User: The target is a MerR family transcriptional regulator from Clostridia.

Target sequence: MTIDEASECYRIPLDVLREYEKWGLCGAVKKVMGKWNYDDSDLEKLSLIMTLHDIGFDSDEIESYMKLTMEGSHTDEERLSMLNKKRRAALDEIHFKERQLERLDDLRYRIRKEME

Starting binder: DELEAELFAILREVTGGNDEEARRLVERFMNNPAAALQFLLRMKRAAEESGSPEAEELVKRFKPVYQRLMDRYEEERRRARQ

Here is the predicted structure of the unmutated complex.
């Protein structure tokens, strides 16, 4: 399928399609009459890129992750390490936000008590 | 809501009437549109391998619901940035 079909039919963001091409992930993509042709394998990789964006990977991290994915299952532990690092960072952010909420609630309580 | 109900109805058929699995998939796809794309691609592959008209019909029914899910997701993201 063409880039326009992938965007319109499958709702793949154009910036994700541009990253995919930029990173050279289209290894099996055939040119048909001088145009790139995406297959279902390409769509699966594009959906993975969408997921990595949603969970907070930056562009360089996604490129690295996708290239490791293309190398095969021997990179499973390295990819898991990248995901675990992101998971730990997310838990740290949650902890920090929880402390902020406690401070906010203390201040809110003091104001409400004074309004009595 | 209407989109969730349509999604459940299709997924209930896909799972062979397994309501619990269908609800789990609805929740997953409502929160993770990329998972819905992966599921659509698996449905397409299964229909092509089997040649089954019933499987092709399920793909035809799921695709527009998937597109509405993605459109709603993008709309919500746009509003959240305002």
């Amino acid at each position: 399928m063409t880039i326009d079909e992938a965007s319109e039919c499958y709702r793949i963001p154009l910036d994700v399609l541009r990253e995919y091409e930029k990173w050279g992930l289209c290894g099996a993509v055939k040119k048909v009459m001088g145009k790139w042709n995406y297959d279902d394998s390409d769509l699966e990789k594009l959906s993975l890129i969408m997921t990595l964006h949603d969970i907070g990977f930056d562009s360089d991290e996604i490129e690295s992750y996708m290239k490791l994915t293309m190398e095969g299952s021997h990179t499973d532990e390295e990819r898991l390490s990248m995901l675990n690092k992101k998971r730990r960072a997310a838990l740290d952010e949650i902890h920090f936000k929880e402390r902020q909420l406690e401070r906010l609630d203390d201040l809110r309580y003091r104001i409400r008590k004074e309004m009595e | 809501d209407e989109l969730e109900a349509e999604l459940f109805a299709i997924l209930r058929e896909v799972t062979g009437g397994n309501d619990e699995e269908a609800r789990r998939l609805v929740e997953r796809f409502m929160n993770n549109p990329a998972a819905a794309l992966q599921f659509l691609l698996r449905m397409k592959r299964a229909a092509e391998e089997s040649g089954s008209p019933e499987a092709e019909e399920l793909v035809k029914r799921f695709k527009p619901v998937y597109q509405r899910l993605m459109d709603r997701y993008e709309e919500e993201r746009r509003r959240a940035r305002q």

Advisor: All structures and binding outcomes discussed here are computed predictions, not measurements.

User: Is the interaction likely to be reinforced by K to N at position 63, in the binder's fourth helix?

Advisor: No, it is likely left as is, and the starting design remains the reference. Neither version has a reliable placement on the target, so contacts cannot explain the result.

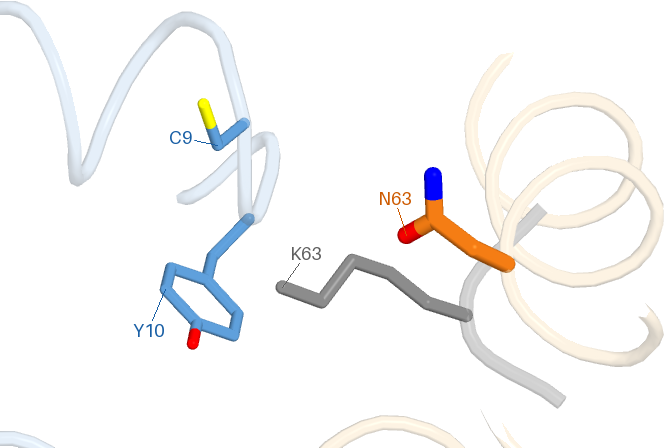
K to N at position 63 near target C9 and Y10, with the old side chain gray, the new one orange and target residues blue. In every panel, a dashed line is a polar contact in that particular model; the text counts only contacts that most of the models share.

User: My colleague thinks A to D at position 34, in helix 3, weakens binding. Is that true?

Advisor: No, predicted binding is comparable. Unlike the reference, this variant settles into a defined pose, with D34 touching and hydrogen bonding to target T51. Repulsion from nearby target D54 may offset that gain.

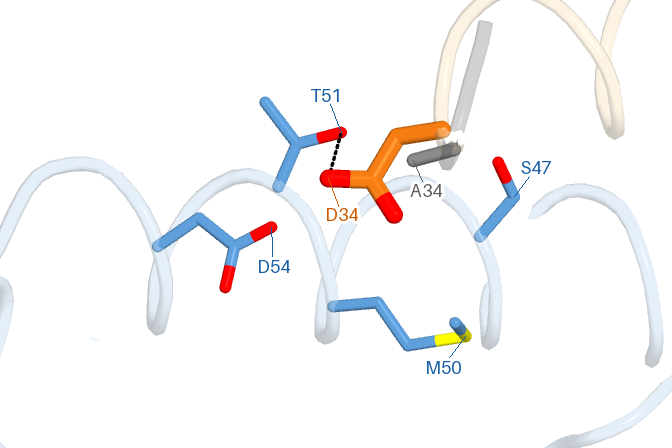
A to D at position 34, with target S47, M50, T51 and D54.

User: What's the likely effect of L to S at position 37, in helix 3?

Advisor: Likely a loss in binding. Serine removes hydrophobic surface and favors helices less than leucine does, but with both poses uncertain, the cause is unclear.

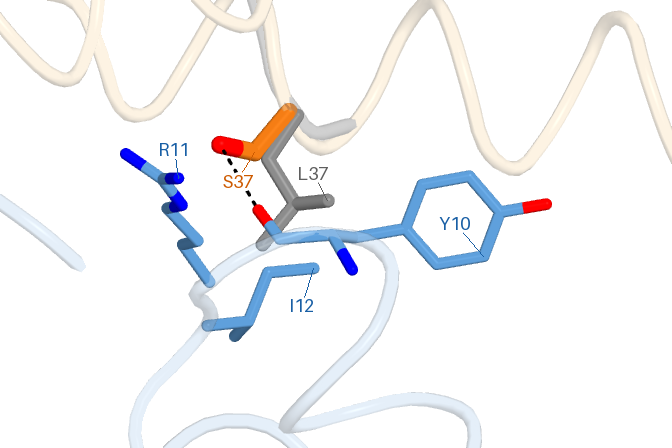
L to S at position 37, with the old binder overlaid on the new pose near target Y10, R11 and I12.

User: Is I to V at position 10, in helix 1, likely to strengthen the interaction?

Advisor: No, it likely changes little. The side chain becomes slightly smaller, and the binder still has no dependable docking position.

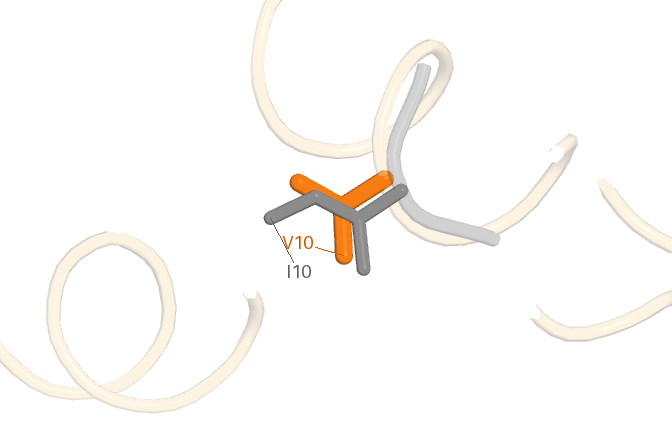
I to V at position 10, with the old binder overlaid on the new pose and no target residue close enough to draw.

User: Does R to L at position 77, in helix 4, weaken binding, as my colleague suspects?

Advisor: Yes, the prediction agrees. Losing a positive charge might matter against this acidic target, though neither pose is certain enough to identify a lost contact.

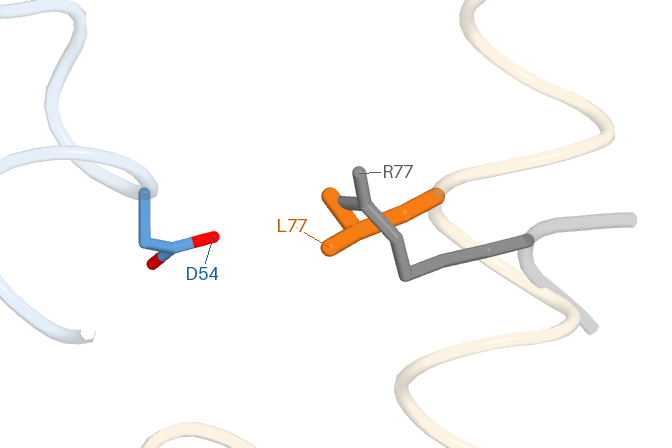
R to L at position 77, with target D54.

User: What should I expect from Y to H at position 73, in helix 4?

Advisor: Likely no real change. The variant has a defined pose, but H73 only grazes target D54, which seems to add little.

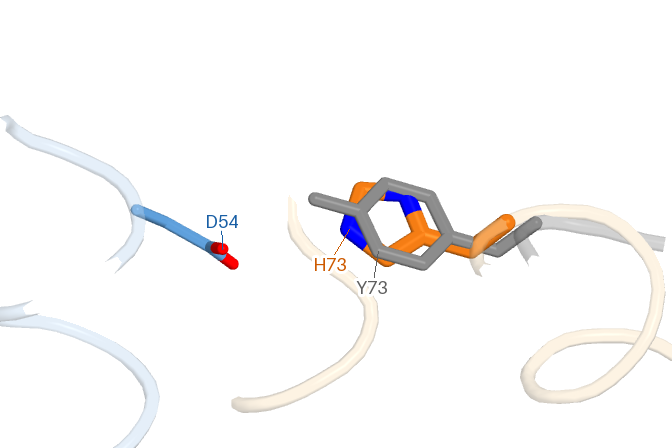
Y to H at position 73, with target D54.

User: Is the interaction likely to be reinforced by K to L at position 63?

Advisor: Yes, likely reinforced, and this variant becomes the reference. Where the lysine version has no clear placement, L63 rests against target C9. Since asparagine also removes the charge without helping, the benefit probably comes from leucine's hydrophobic surface.

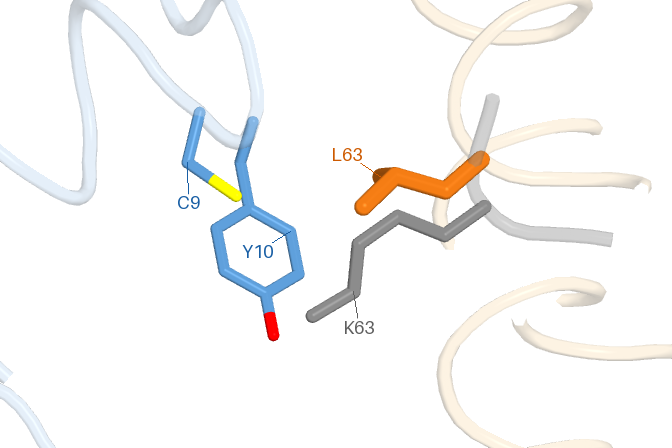
K to L at position 63, with target C9 and Y10.

User: My colleague expects poorer binding from Q to L at position 67, in helix 4. Do you agree?

Advisor: Yes, predicted binding is weaker. Q67 hydrogen bonds to the backbone of target C9 and lies against target R11. Leucine's side chain cannot make that bond, which may be why the pose becomes uncertain.

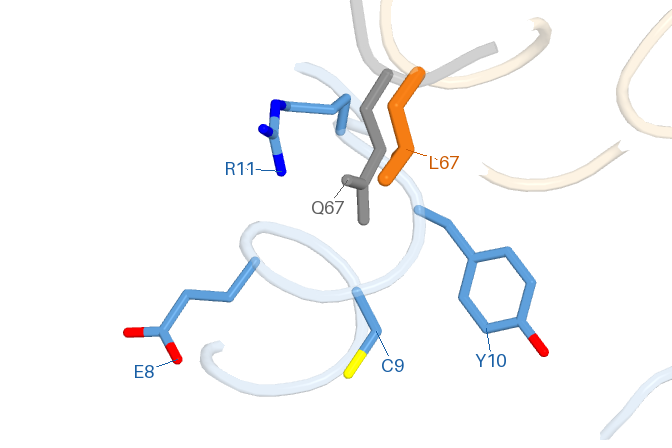
Q to L at position 67, with target E8, C9, Y10 and R11.

User: What's the likely effect of R to K at position 77?

Advisor: Likely no real change. R77 contacts target P13 and forms a salt bridge with target D15, whereas K77 just brushes target D54. Binder M70 also gains contact with target M50. Given the loss with leucine, a positive charge may matter more here than a particular partner.

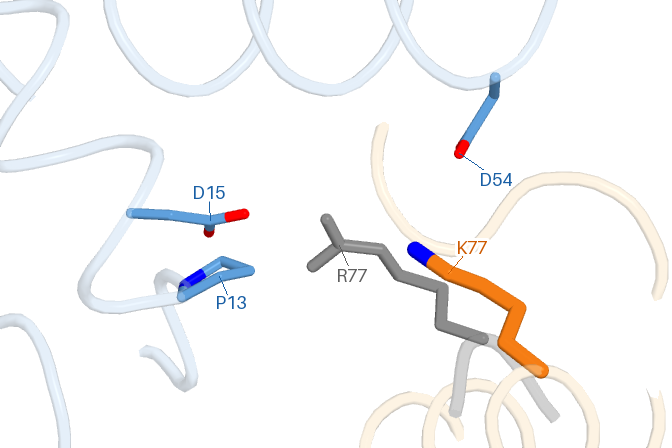
R to K at position 77, with target P13, D15 and D54.

User: Would L to Y at position 40, in helix 3, reinforce the interaction?

Advisor: No, it is likely left as is. Either side chain sits against target Y10. Binder L63 shifts from target C9 to Y10, and binder M70 reaches target M50, apparently a rearrangement without net benefit.

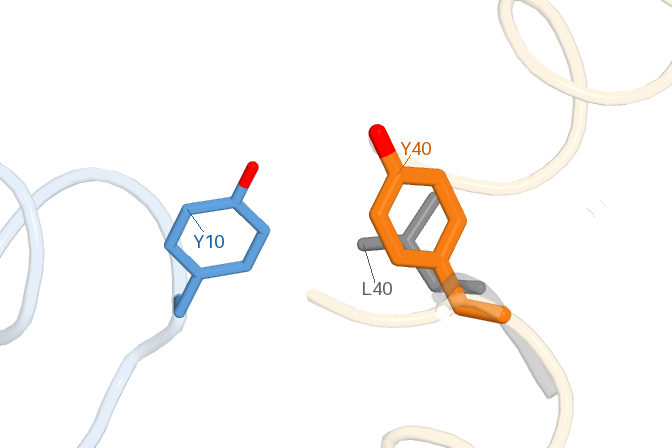
L to Y at position 40, with target Y10.

User: Is my colleague right that the variant with Q to R at position 67 binds more poorly than the reference?

Advisor: No, modelled binding is comparable. Arginine keeps both the hydrogen bond to the target's C9 backbone and the contact with its R11. Unlike leucine it preserves that bond, which may explain why it is tolerated, even though it puts like charges together and binder L63 loses contact with target C9.

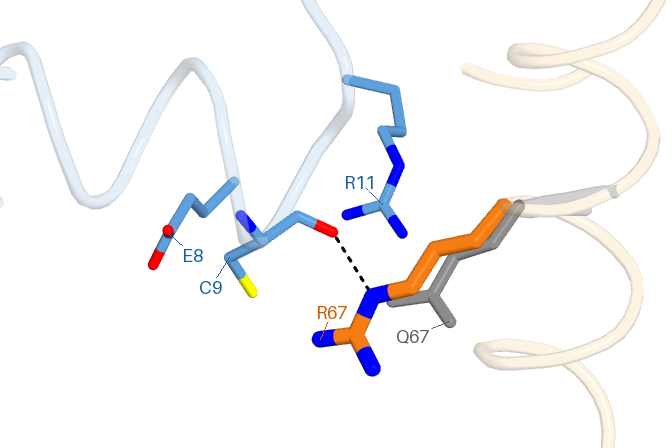
Q to R at position 67, with target E8, C9 and R11.

User: What is R to K at position 81, near the end of helix 4, likely to do?

Advisor: Likely very little. Both residues form a salt bridge with target D15, so either positive side chain appears to serve.

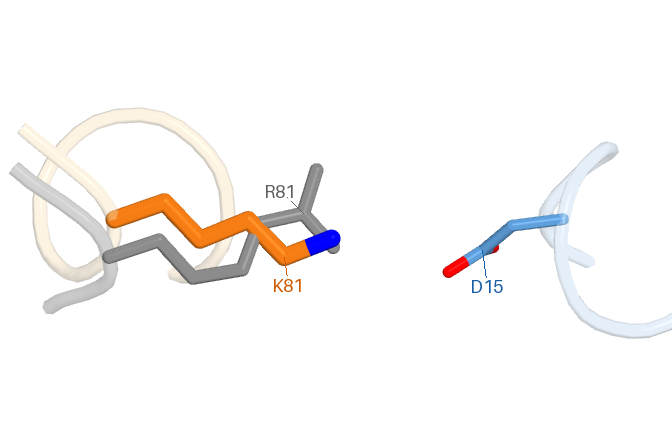
R to K at position 81, with target D15.

User: Is the interaction likely to be reinforced by E to F at position 74, in helix 4?

Advisor: Yes, likely reinforced, so F74 joins L63 in the reference. Glutamate hardly reaches target P13, while phenylalanine packs against it. An aromatic face suits proline's nonpolar ring, which plausibly explains the gain.

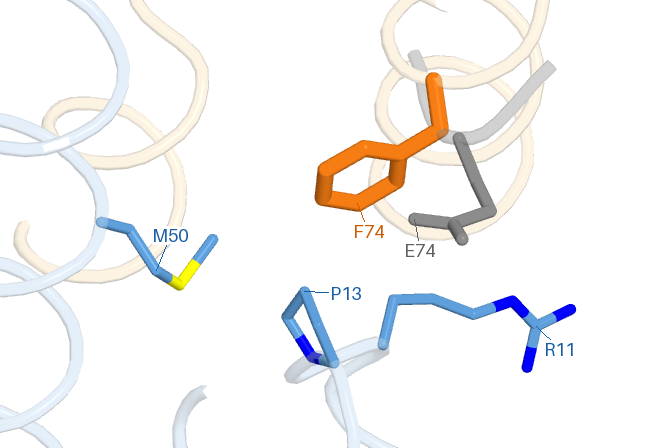
E to F at position 74, with target R11, P13 and M50.

User: My colleague thinks M to D at position 70, in helix 4, weakens binding. What is your view?

Advisor: Predicted binding is indeed far weaker. M70 lies against target R11, and with aspartate the binder has no reliable pose. Although aspartate could in principle pair with arginine, this spot seems to need methionine's long nonpolar chain.

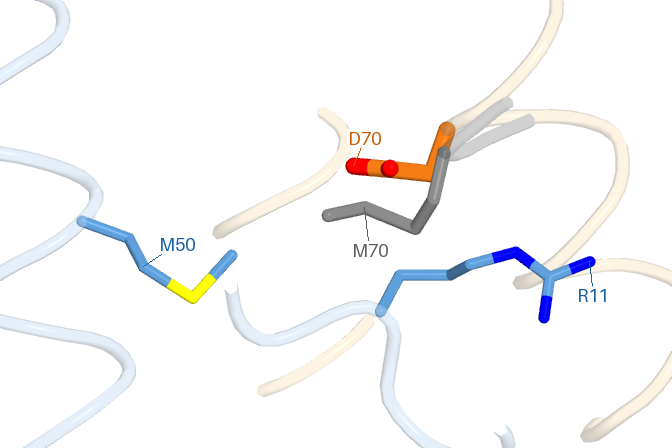
M to D at position 70, with target R11 and M50.

User: What's the likely effect of A to I at position 34?

Advisor: Likely a large gain in binding, and I34 is carried into the reference. Alanine only skims target S47 and T51, whereas isoleucine nestles against target S47, M50 and D54. Binder L63 also gains contact with target Y10, and binder Y73 with target D54. The larger side chain probably fills a gap without the repulsion that aspartate brings, though that comparison involves an earlier reference.

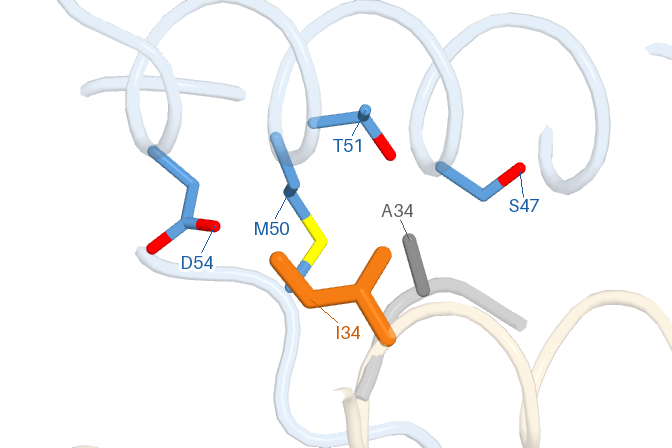
A to I at position 34, with target S47, M50, T51 and D54.

User: Is L to E at position 41, in helix 3, likely to strengthen the interaction?

Advisor: No, it likely undermines it severely. L41 fits against target D40, L43 and E44. Glutamate still touches target L43 and hydrogen bonds to target Y10, but brings a negative charge close to target D40. Binder K44 loses its salt bridge to that aspartate, while binder I34 and L37 lose contact with target D54 and S47, respectively.

A new salt bridge from binder R45 to target D40 does not compensate, nor does new packing of binder Q38 and D71 against target S47 and R11. The probable cause is trading hydrophobic packing for a like charge in an acidic patch.

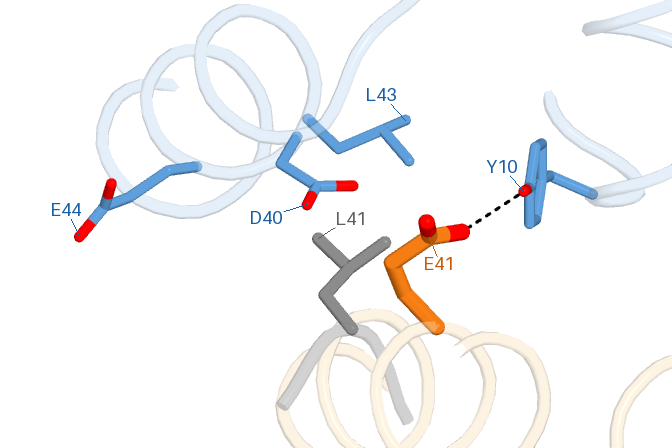
L to E at position 41, with target Y10, D40, L43 and E44.

User: Which design is best overall?

Advisor: It combines K to L at position 63, E to F at position 74 and A to I at position 34. It is predicted to bind far better than the starting design, with a confidently modelled interface.

Final binder: DELEAELFAILREVTGGNDEEARRLVERFMNNPIAALQFLLRMKRAAEESGSPEAEELVKRFLPVYQRLMDRYFEERRRARQ

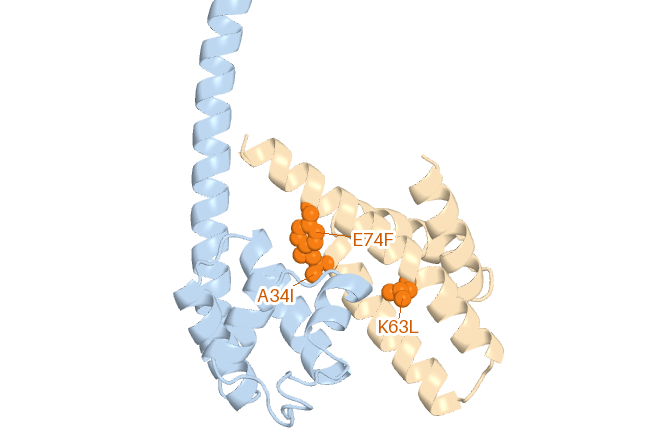
The final complex, with the target pale blue, the binder pale orange and the substituted side chains as orange spheres.

User: What does this target want from a binder?

Advisor: The predictions favor hydrophobic packing from binder helices 3 and 4. The gains come from a branched nonpolar residue at position 34 against target S47, M50 and D54, leucine at 63 against target C9 and Y10, and an aromatic ring at 74 against target P13. They also favor keeping binder L37 by target S47, binder L41 by target L43 and binder M70 by target R11. Position 40 accepts leucine or tyrosine against target Y10.

Polar contacts complete the modelled interface. Position 67 appears to need a hydrogen bond donor for the target's C9 backbone, and position 77 a positive charge, which pairs with target D54 in the final design. Binder K44 and D71 form salt bridges with target D40 and R11, respectively. Binder Q38, Y66 and Y73 add hydrogen bonds, though no variant isolates the value of those bonds.

The predictions argue against serine at 37, leucine at 67 or 77 and, most strongly, acidic residues in place of the hydrophobic side chains at 41 and 70.